# Designing a minibinder for the ribonuclease P protein

Our target is the ribonuclease P protein component from Pseudomonadota.

Target sequence: MTFSRDHRLLTPADYKAVFDGTTCKASAPLILLLARVNTLSQPRLGLVIAKKHVRRAVDRNRIKRIARESFRHHQDLLGNLDIVILARKGLGDLDNAQLHALYQDMWRRLARSASKRARSLNSGPPSSNA

Starting binder: QNEFEKYLSAFKTLAKALKEDGNKIELSDLEILVDFLFSKDSKKRERYKKKLLEALEKFLKELQ

Co-folded model of the target and the binder:
Amino acid sequence: MTFSRDHRLLTPADYKAVFDGTTCKASAPLILLLARVNTLSQPRLGLVIAKKHVRRAVDRNRIKRIARESFRHHQDLLGNLDIVILARKGLGDLDNAQLHALYQDMWRRLARSASKRARSLNSGPPSSNA
Amino acid sequence: QNEFEKYLSAFKTLAKALKEDGNKIELSDLEILVDFLFSKDSKKRERYKKKLLEALEKFLKELQ
Repeated sequence: MTFSRDHRLLTPADYKAVFDGTTCKASAPLILLLARVNTLSQPRLGLVIAKKHVRRAVDRNRIKRIARESFRHHQDLLGNLDIVILARKGLGDLDNAQLHALYQDMWRRLARSASKRARSLNSGPPSSNA
Repeated sequence: QNEFEKYLSAFKTLAKALKEDGNKIELSDLEILVDFLFSKDSKKRERYKKKLLEALEKFLKELQ
């Protein structure tokens, strides 16, 4: 699995659509996730990491790399969500293991919310997937 | 102007949705998102961003 253009939010309009139509959310002291159901057959990821929240470029790049790696490994769980990660102050202080654990927890919270909504709206033959 | 109102509406909707779920959204979160969306700004867009953030700050205070 790769982090290709098809798995990325590319334009300001892509990001605005998530903000305008957020249906799933997860918030923790160091990170905020916003998501909306998309019309694609796969999830997409965008990251917003401001210098004033994560001062050093090496930490911003590390945060992005681990997010994309974790996202790649959780695509089945994430279904058709367009997801924006917003880094809060202090996220860069987490080590790699802490970042992986945080992302996994946040994906699971998003997927649970999206799965509940999908089951309540769609009681037909589709199984446990979207 | 039309663009301004669309972004203002989108961010107001986001702030309300987050508050309803017991999440906190701060002006600093919104500032980061606004700066991200307008990162290739001219001086005209910078004044526009400032007005947008001022409106959002007022709105967040009203949500309190």

Every structure and outcome here is a model prediction, and experiments might show something different.

## Aspartate in place of Leu14

We begin in the binder's first helix, where Leu14 rests against the target's Thr22 and Leu34. With aspartate here, the predicted association seems to deteriorate. The binder has no reliable placement, probably because a charge suits this greasy spot poorly. We keep the parent sequence, our best design so far.

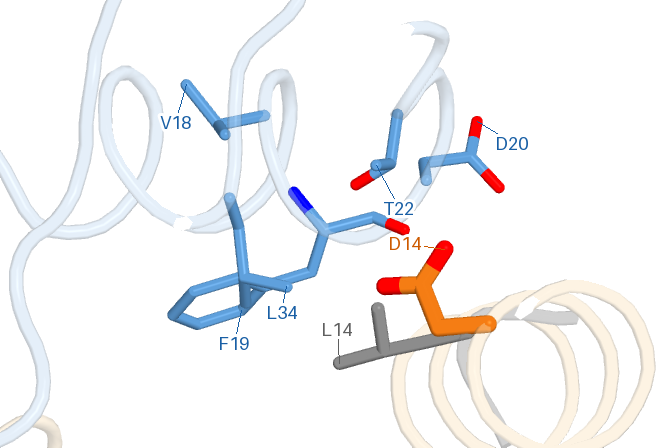
Aspartate in place of Leu14, overlaid on the parent's pose near Thr22 and Leu34, with the old side chain gray, the new one orange and target residues blue. These views use one predicted model apiece and draw its polar contacts as dashes; some don't hold up in repeat predictions, and the text doesn't count them.

## Proline in place of Tyr7

Earlier in that helix, Tyr7 leans on the target's Lys16. We model proline, and it appears to leave binding about the same. Proline makes no consistent target contact, suggesting that the tyrosine contributes little. The parent sequence stays.

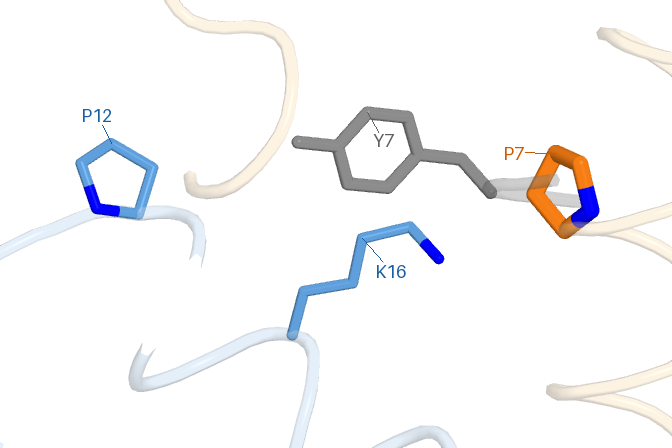
Proline in place of Tyr7, with the target's Pro12 and Lys16.

## Tryptophan in place of Asp29

In the binder's second helix, Asp29 touches the target's Leu86 and forms a salt bridge with its Arg88. Bottom line on tryptophan: poorer predicted binding. No dependable pose emerges, plausibly because the bulky ring cannot replace the charge pairing. We drop it.

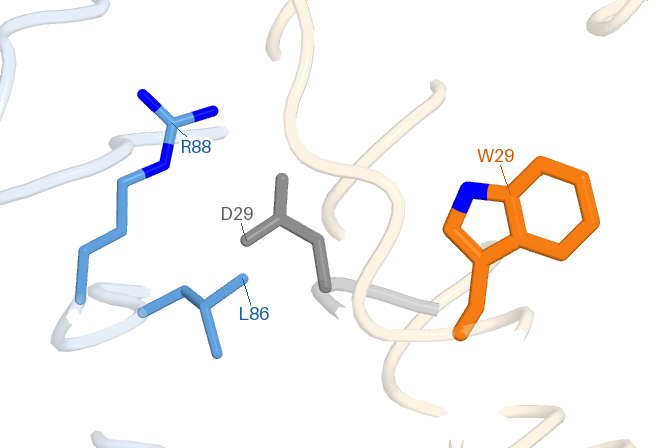
Tryptophan in place of Asp29, overlaid on the parent's pose near Leu86 and Arg88.

## Isoleucine in place of Asp21

Asp21, ending the first helix, makes a salt bridge with the target's Lys25. After the change to isoleucine, the binder is expected to lose affinity relative to the parent sequence. Its position becomes uncertain, perhaps because the lysine loses its acidic partner. Aspartate stays.

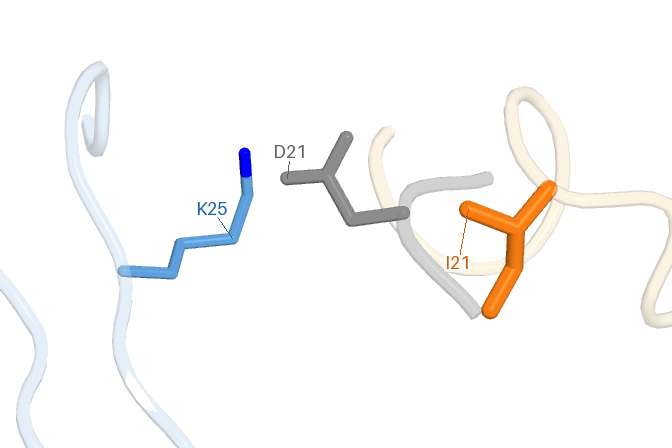
Isoleucine in place of Asp21, overlaid on the parent's pose near Lys25.

## Glutamate in place of Phe36

Phe36, in the second helix, lies against the target's Tyr15 and Val48. The glutamate variant shows poorer computed binding. It has no convincing pose, and I suspect these neighbors prefer a ring to a charge that needs water. We keep phenylalanine.

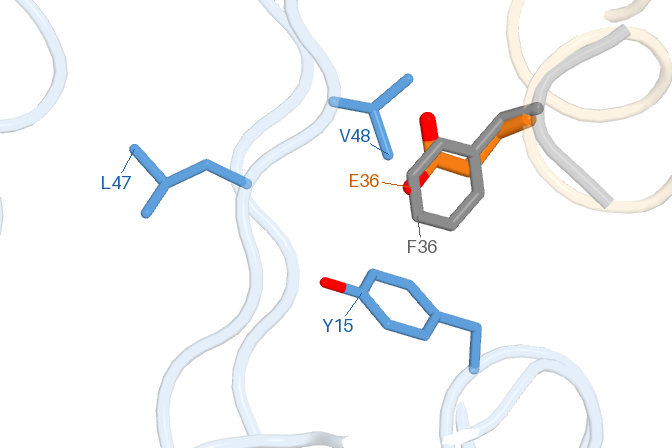
Glutamate in place of Phe36, overlaid on the parent's pose near Tyr15 and Val48.

## Glutamate in place of Leu33

One turn back, Leu33 nestles among the target's Phe19, Val48 and Leu86. Glutamate, the model suggests, probably leaves the binder holding on less tightly. The docking is unresolved, and burying a charge in this hydrophobic patch is the likely cost. The parent sequence stands.

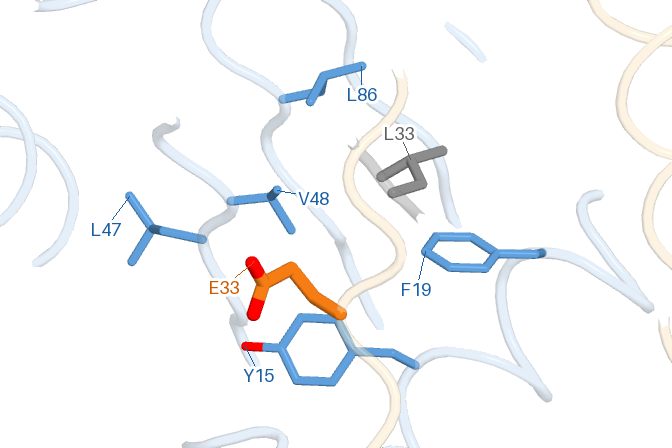
Glutamate in place of Leu33, overlaid on the parent's pose near Phe19, Val48 and Leu86.

## Aspartate in place of Ala10, serine in place of Glu31

This step changes both helices. Ala10 touches the target's Asp20, while Glu31 forms a salt bridge with the target's Lys52. With aspartate and serine, the modeled association seems to weaken, and there is no trustworthy pose. Repulsion from Asp20 or the missing salt bridge could be responsible. Neither change is kept.

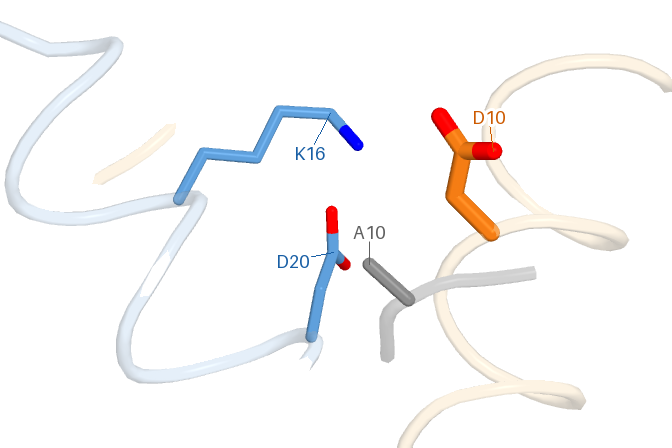
Aspartate in place of Ala10, with the target's Lys16 and Asp20.

## Methionine in place of Ala10

Now we change only Ala10, with its small contact to the target's Asp20. Methionine appears to enhance predicted binding greatly. It still meets Asp20 and also reaches the target's Lys16 and Phe19, so the long, uncharged chain probably covers surface that alanine leaves open. This becomes the parent sequence.

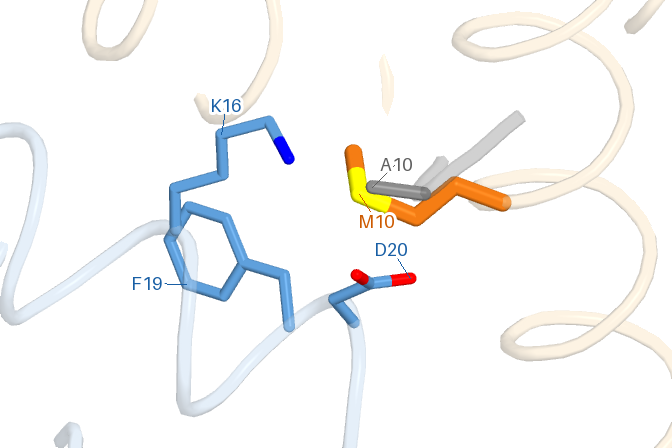
Methionine in place of Ala10, with the target's Lys16, Phe19 and Asp20.

## Tyrosine in place of Asp21, isoleucine in place of Leu37

Asp21 pairs with the target's Lys25, and Leu37, in the second helix, now touches the target's Lys16 and Phe19. Bottom line on tyrosine and isoleucine together: far poorer predicted binding. The binder cannot be placed with confidence. The lost charge pair is one suspect, and isoleucine's different branching is another. We discard both.

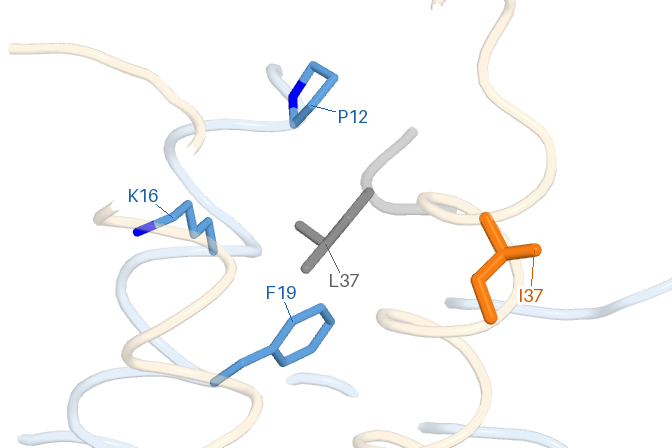
Isoleucine in place of Leu37, overlaid on the parent's pose near Pro12, Lys16 and Phe19.

## Methionine in place of Ile25, asparagine in place of Leu33

Ile25, in the binder's loop, just grazes the target's Leu32 and Arg88, while Leu33 sits against the target's Phe19 and Leu86. After these changes, we expect a large loss in affinity, and no reliable pose emerges. A polar group at 33 may be the trouble, as with glutamate, though we cannot clear the methionine. The parent sequence stays.

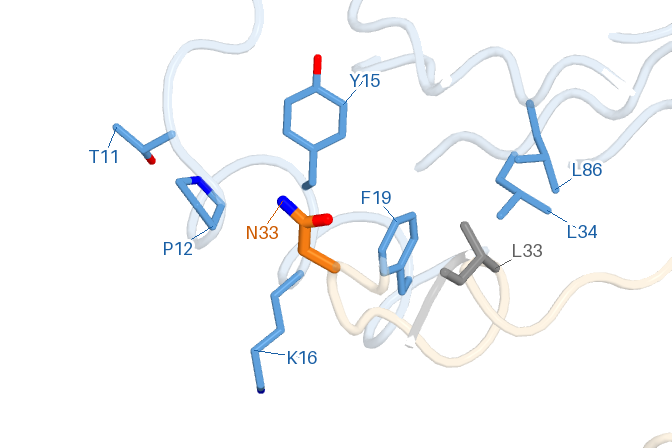
Asparagine in place of Leu33, overlaid on the parent's pose near Phe19, Leu34 and Leu86.

## Tryptophan in place of Glu31, phenylalanine in place of Leu37

Glu31 pairs with the target's Lys52, and Leu37 meets its Lys16 and Phe19. The doubly aromatic variant shows much poorer computed binding.

Tryptophan touches Lys52 without a salt bridge, and phenylalanine adds the target's Pro12 and Tyr15 to leucine's contacts. Meanwhile, the binder's Asn23 loses its hydrogen bond to the target's Ser27 backbone, and the binder's Ile32 leaves Lys52. These losses may outweigh the added packing, but we cannot single out either change. Neither goes forward.

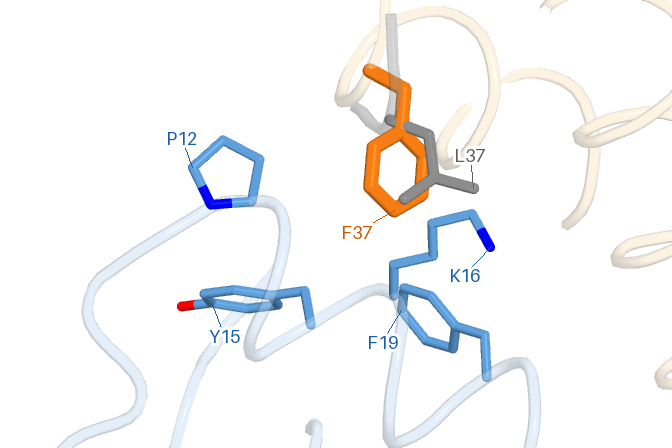
Phenylalanine in place of Leu37, with the target's Pro12, Tyr15, Lys16 and Phe19.

## Serine in place of Lys24

In the binder's loop, Lys24 forms a backbone hydrogen bond with the target's Arg88. Serine probably leaves the binder attached less tightly, according to the model. That bond survives, so the contacts don't explain the loss. We keep lysine.

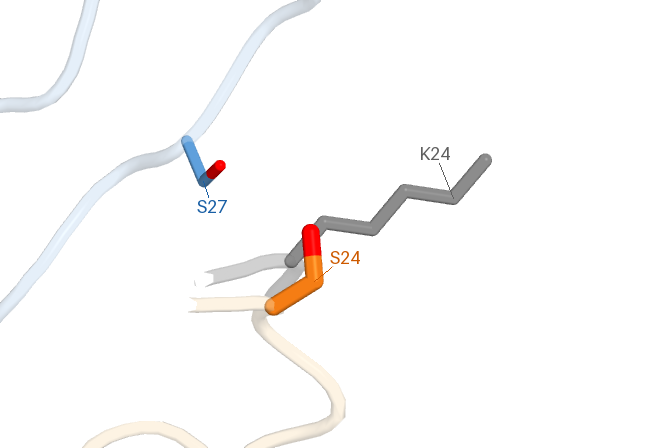
Serine in place of Lys24, with the target's Ser27.

## Tyrosine in place of Asp21

We return to Asp21 and its salt bridge with the target's Lys25. With tyrosine alone, the predicted association seems to deteriorate sharply, and the pose is uncertain. So this change could by itself account for the earlier result with Ile37. Both tyrosine and isoleucine at 21 remove the acid, which suggests that the charge matters. Aspartate stays.

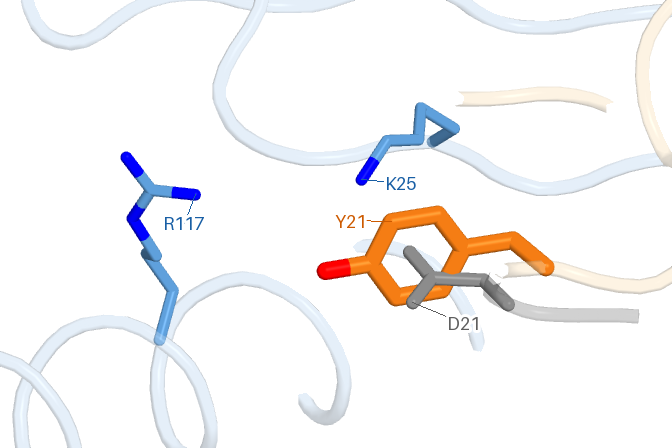
Tyrosine in place of Asp21, overlaid on the parent's pose near Lys25 and Arg117.

## Methionine in place of both Ile32 and Leu33

In the second helix, Ile32 touches the target's Ala50, Lys52, His53 and Leu86, and Leu33 touches its Phe19 and Leu86. We model two methionines, and they appear to enhance binding greatly.

Met32 trades Lys52 for the target's Ala87, and Met33 adds the target's Leu34. The binder's Asp29 shifts from Leu86 to the target's Leu32, which the binder's Leu18 releases. Flexible hydrophobic chains may fit this surface more closely, but the credit belongs to the pair. Both enter the parent sequence.

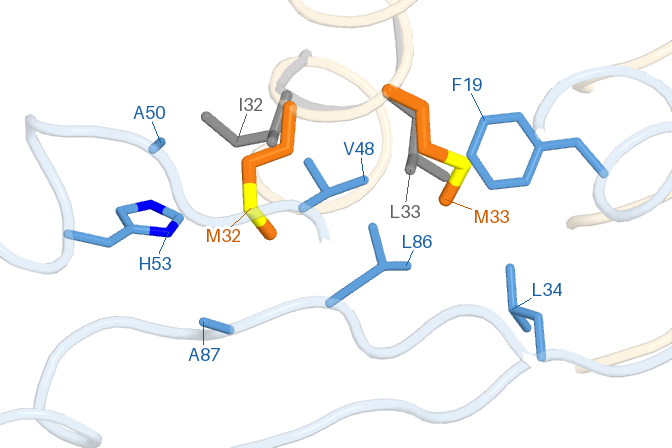
Methionine in place of Ile32 and Leu33, with the target's Phe19, Leu34, Ala50, His53, Leu86 and Ala87.

## Glutamate in place of Asn23

Asn23, in the loop, touches the target's Ser27 and hydrogen-bonds to its backbone. Bottom line on glutamate: improved predicted binding. It keeps that bond and, on the target, adds another to Ser27, contact with Lys25 and Ala26, and a salt bridge with Arg109. Its extra reach and negative charge probably both help. We carry it forward.

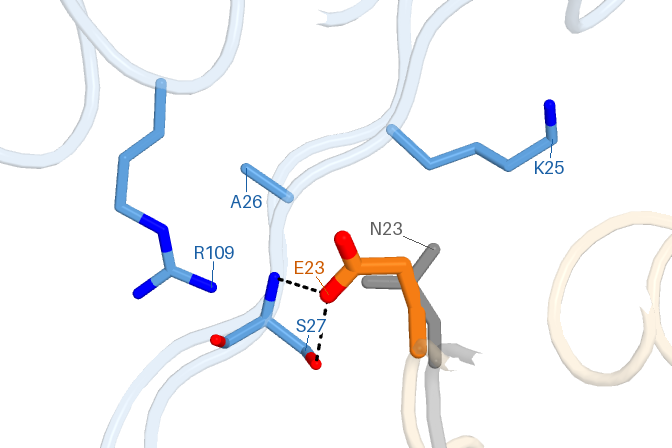
Glutamate in place of Asn23, with the target's Lys25, Ala26, Ser27 and Arg109.

## Arginine in place of Glu26

Also in the loop, Glu26 only brushes the target's Arg88. After the change to arginine, the binder is expected to lose affinity. The new side chain hydrogen-bonds to the target's Pro29 backbone but lies against Arg88, and the binder's Glu23 loses touch with the target's Lys25. Repulsion between the arginines likely outweighs the new bond. Glutamate stays.

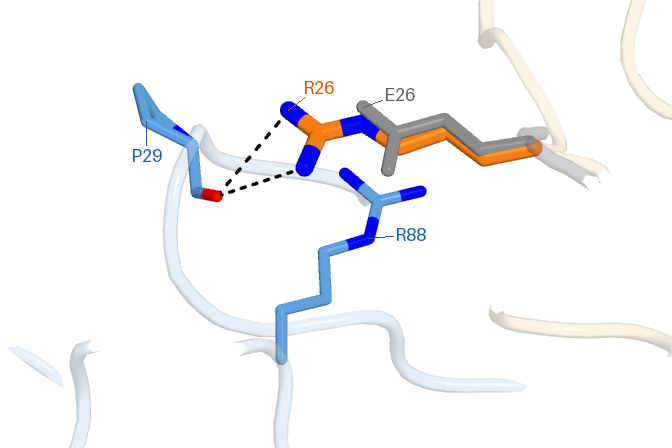
Arginine in place of Glu26, with the target's Pro29 and Arg88.

## What this target wants

The best design carries Met10, Glu23, Met32 and Met33, and is predicted to bind far better than the start, with a confident interface.

Final binder: QNEFEKYLSMFKTLAKALKEDGEKIELSDLEMMVDFLFSKDSKKRERYKKKLLEALEKFLKELQ

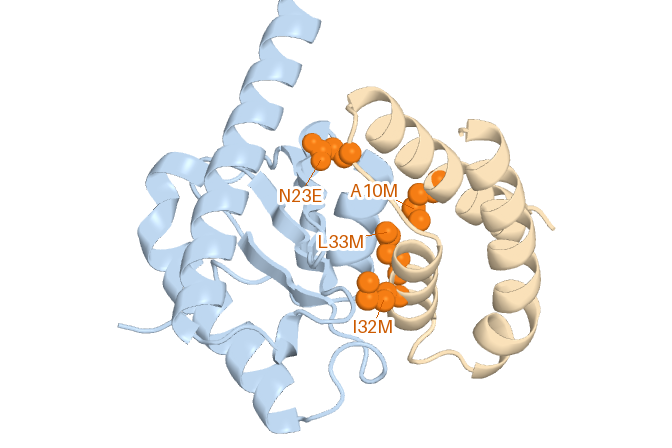
The final complex, with the target pale blue, the binder pale orange and the changed side chains as orange spheres.

The predictions favor a hydrophobic center. The binder's Met10, Leu14, Met33, Phe36 and Leu37 cover the target's patch around Tyr15, Phe19, Leu34 and Val48, while Met32 reaches toward its Leu86 and Ala87. Methionine suits position 10, and suits 32 and 33 as a pair.

Around that center, they favor binder acids facing target bases: Asp21 with Lys25, Glu23 with Arg109, Asp29 with Arg88 and, less certainly, Glu31 with Lys52. Lysine is preferred to serine at binder position 24, while position 7 appears tolerant.

They argue against charges at binder positions 14, 33 and 36, against trading those acids for hydrophobic or aromatic residues, and against adding a positive charge beside the target's Arg88.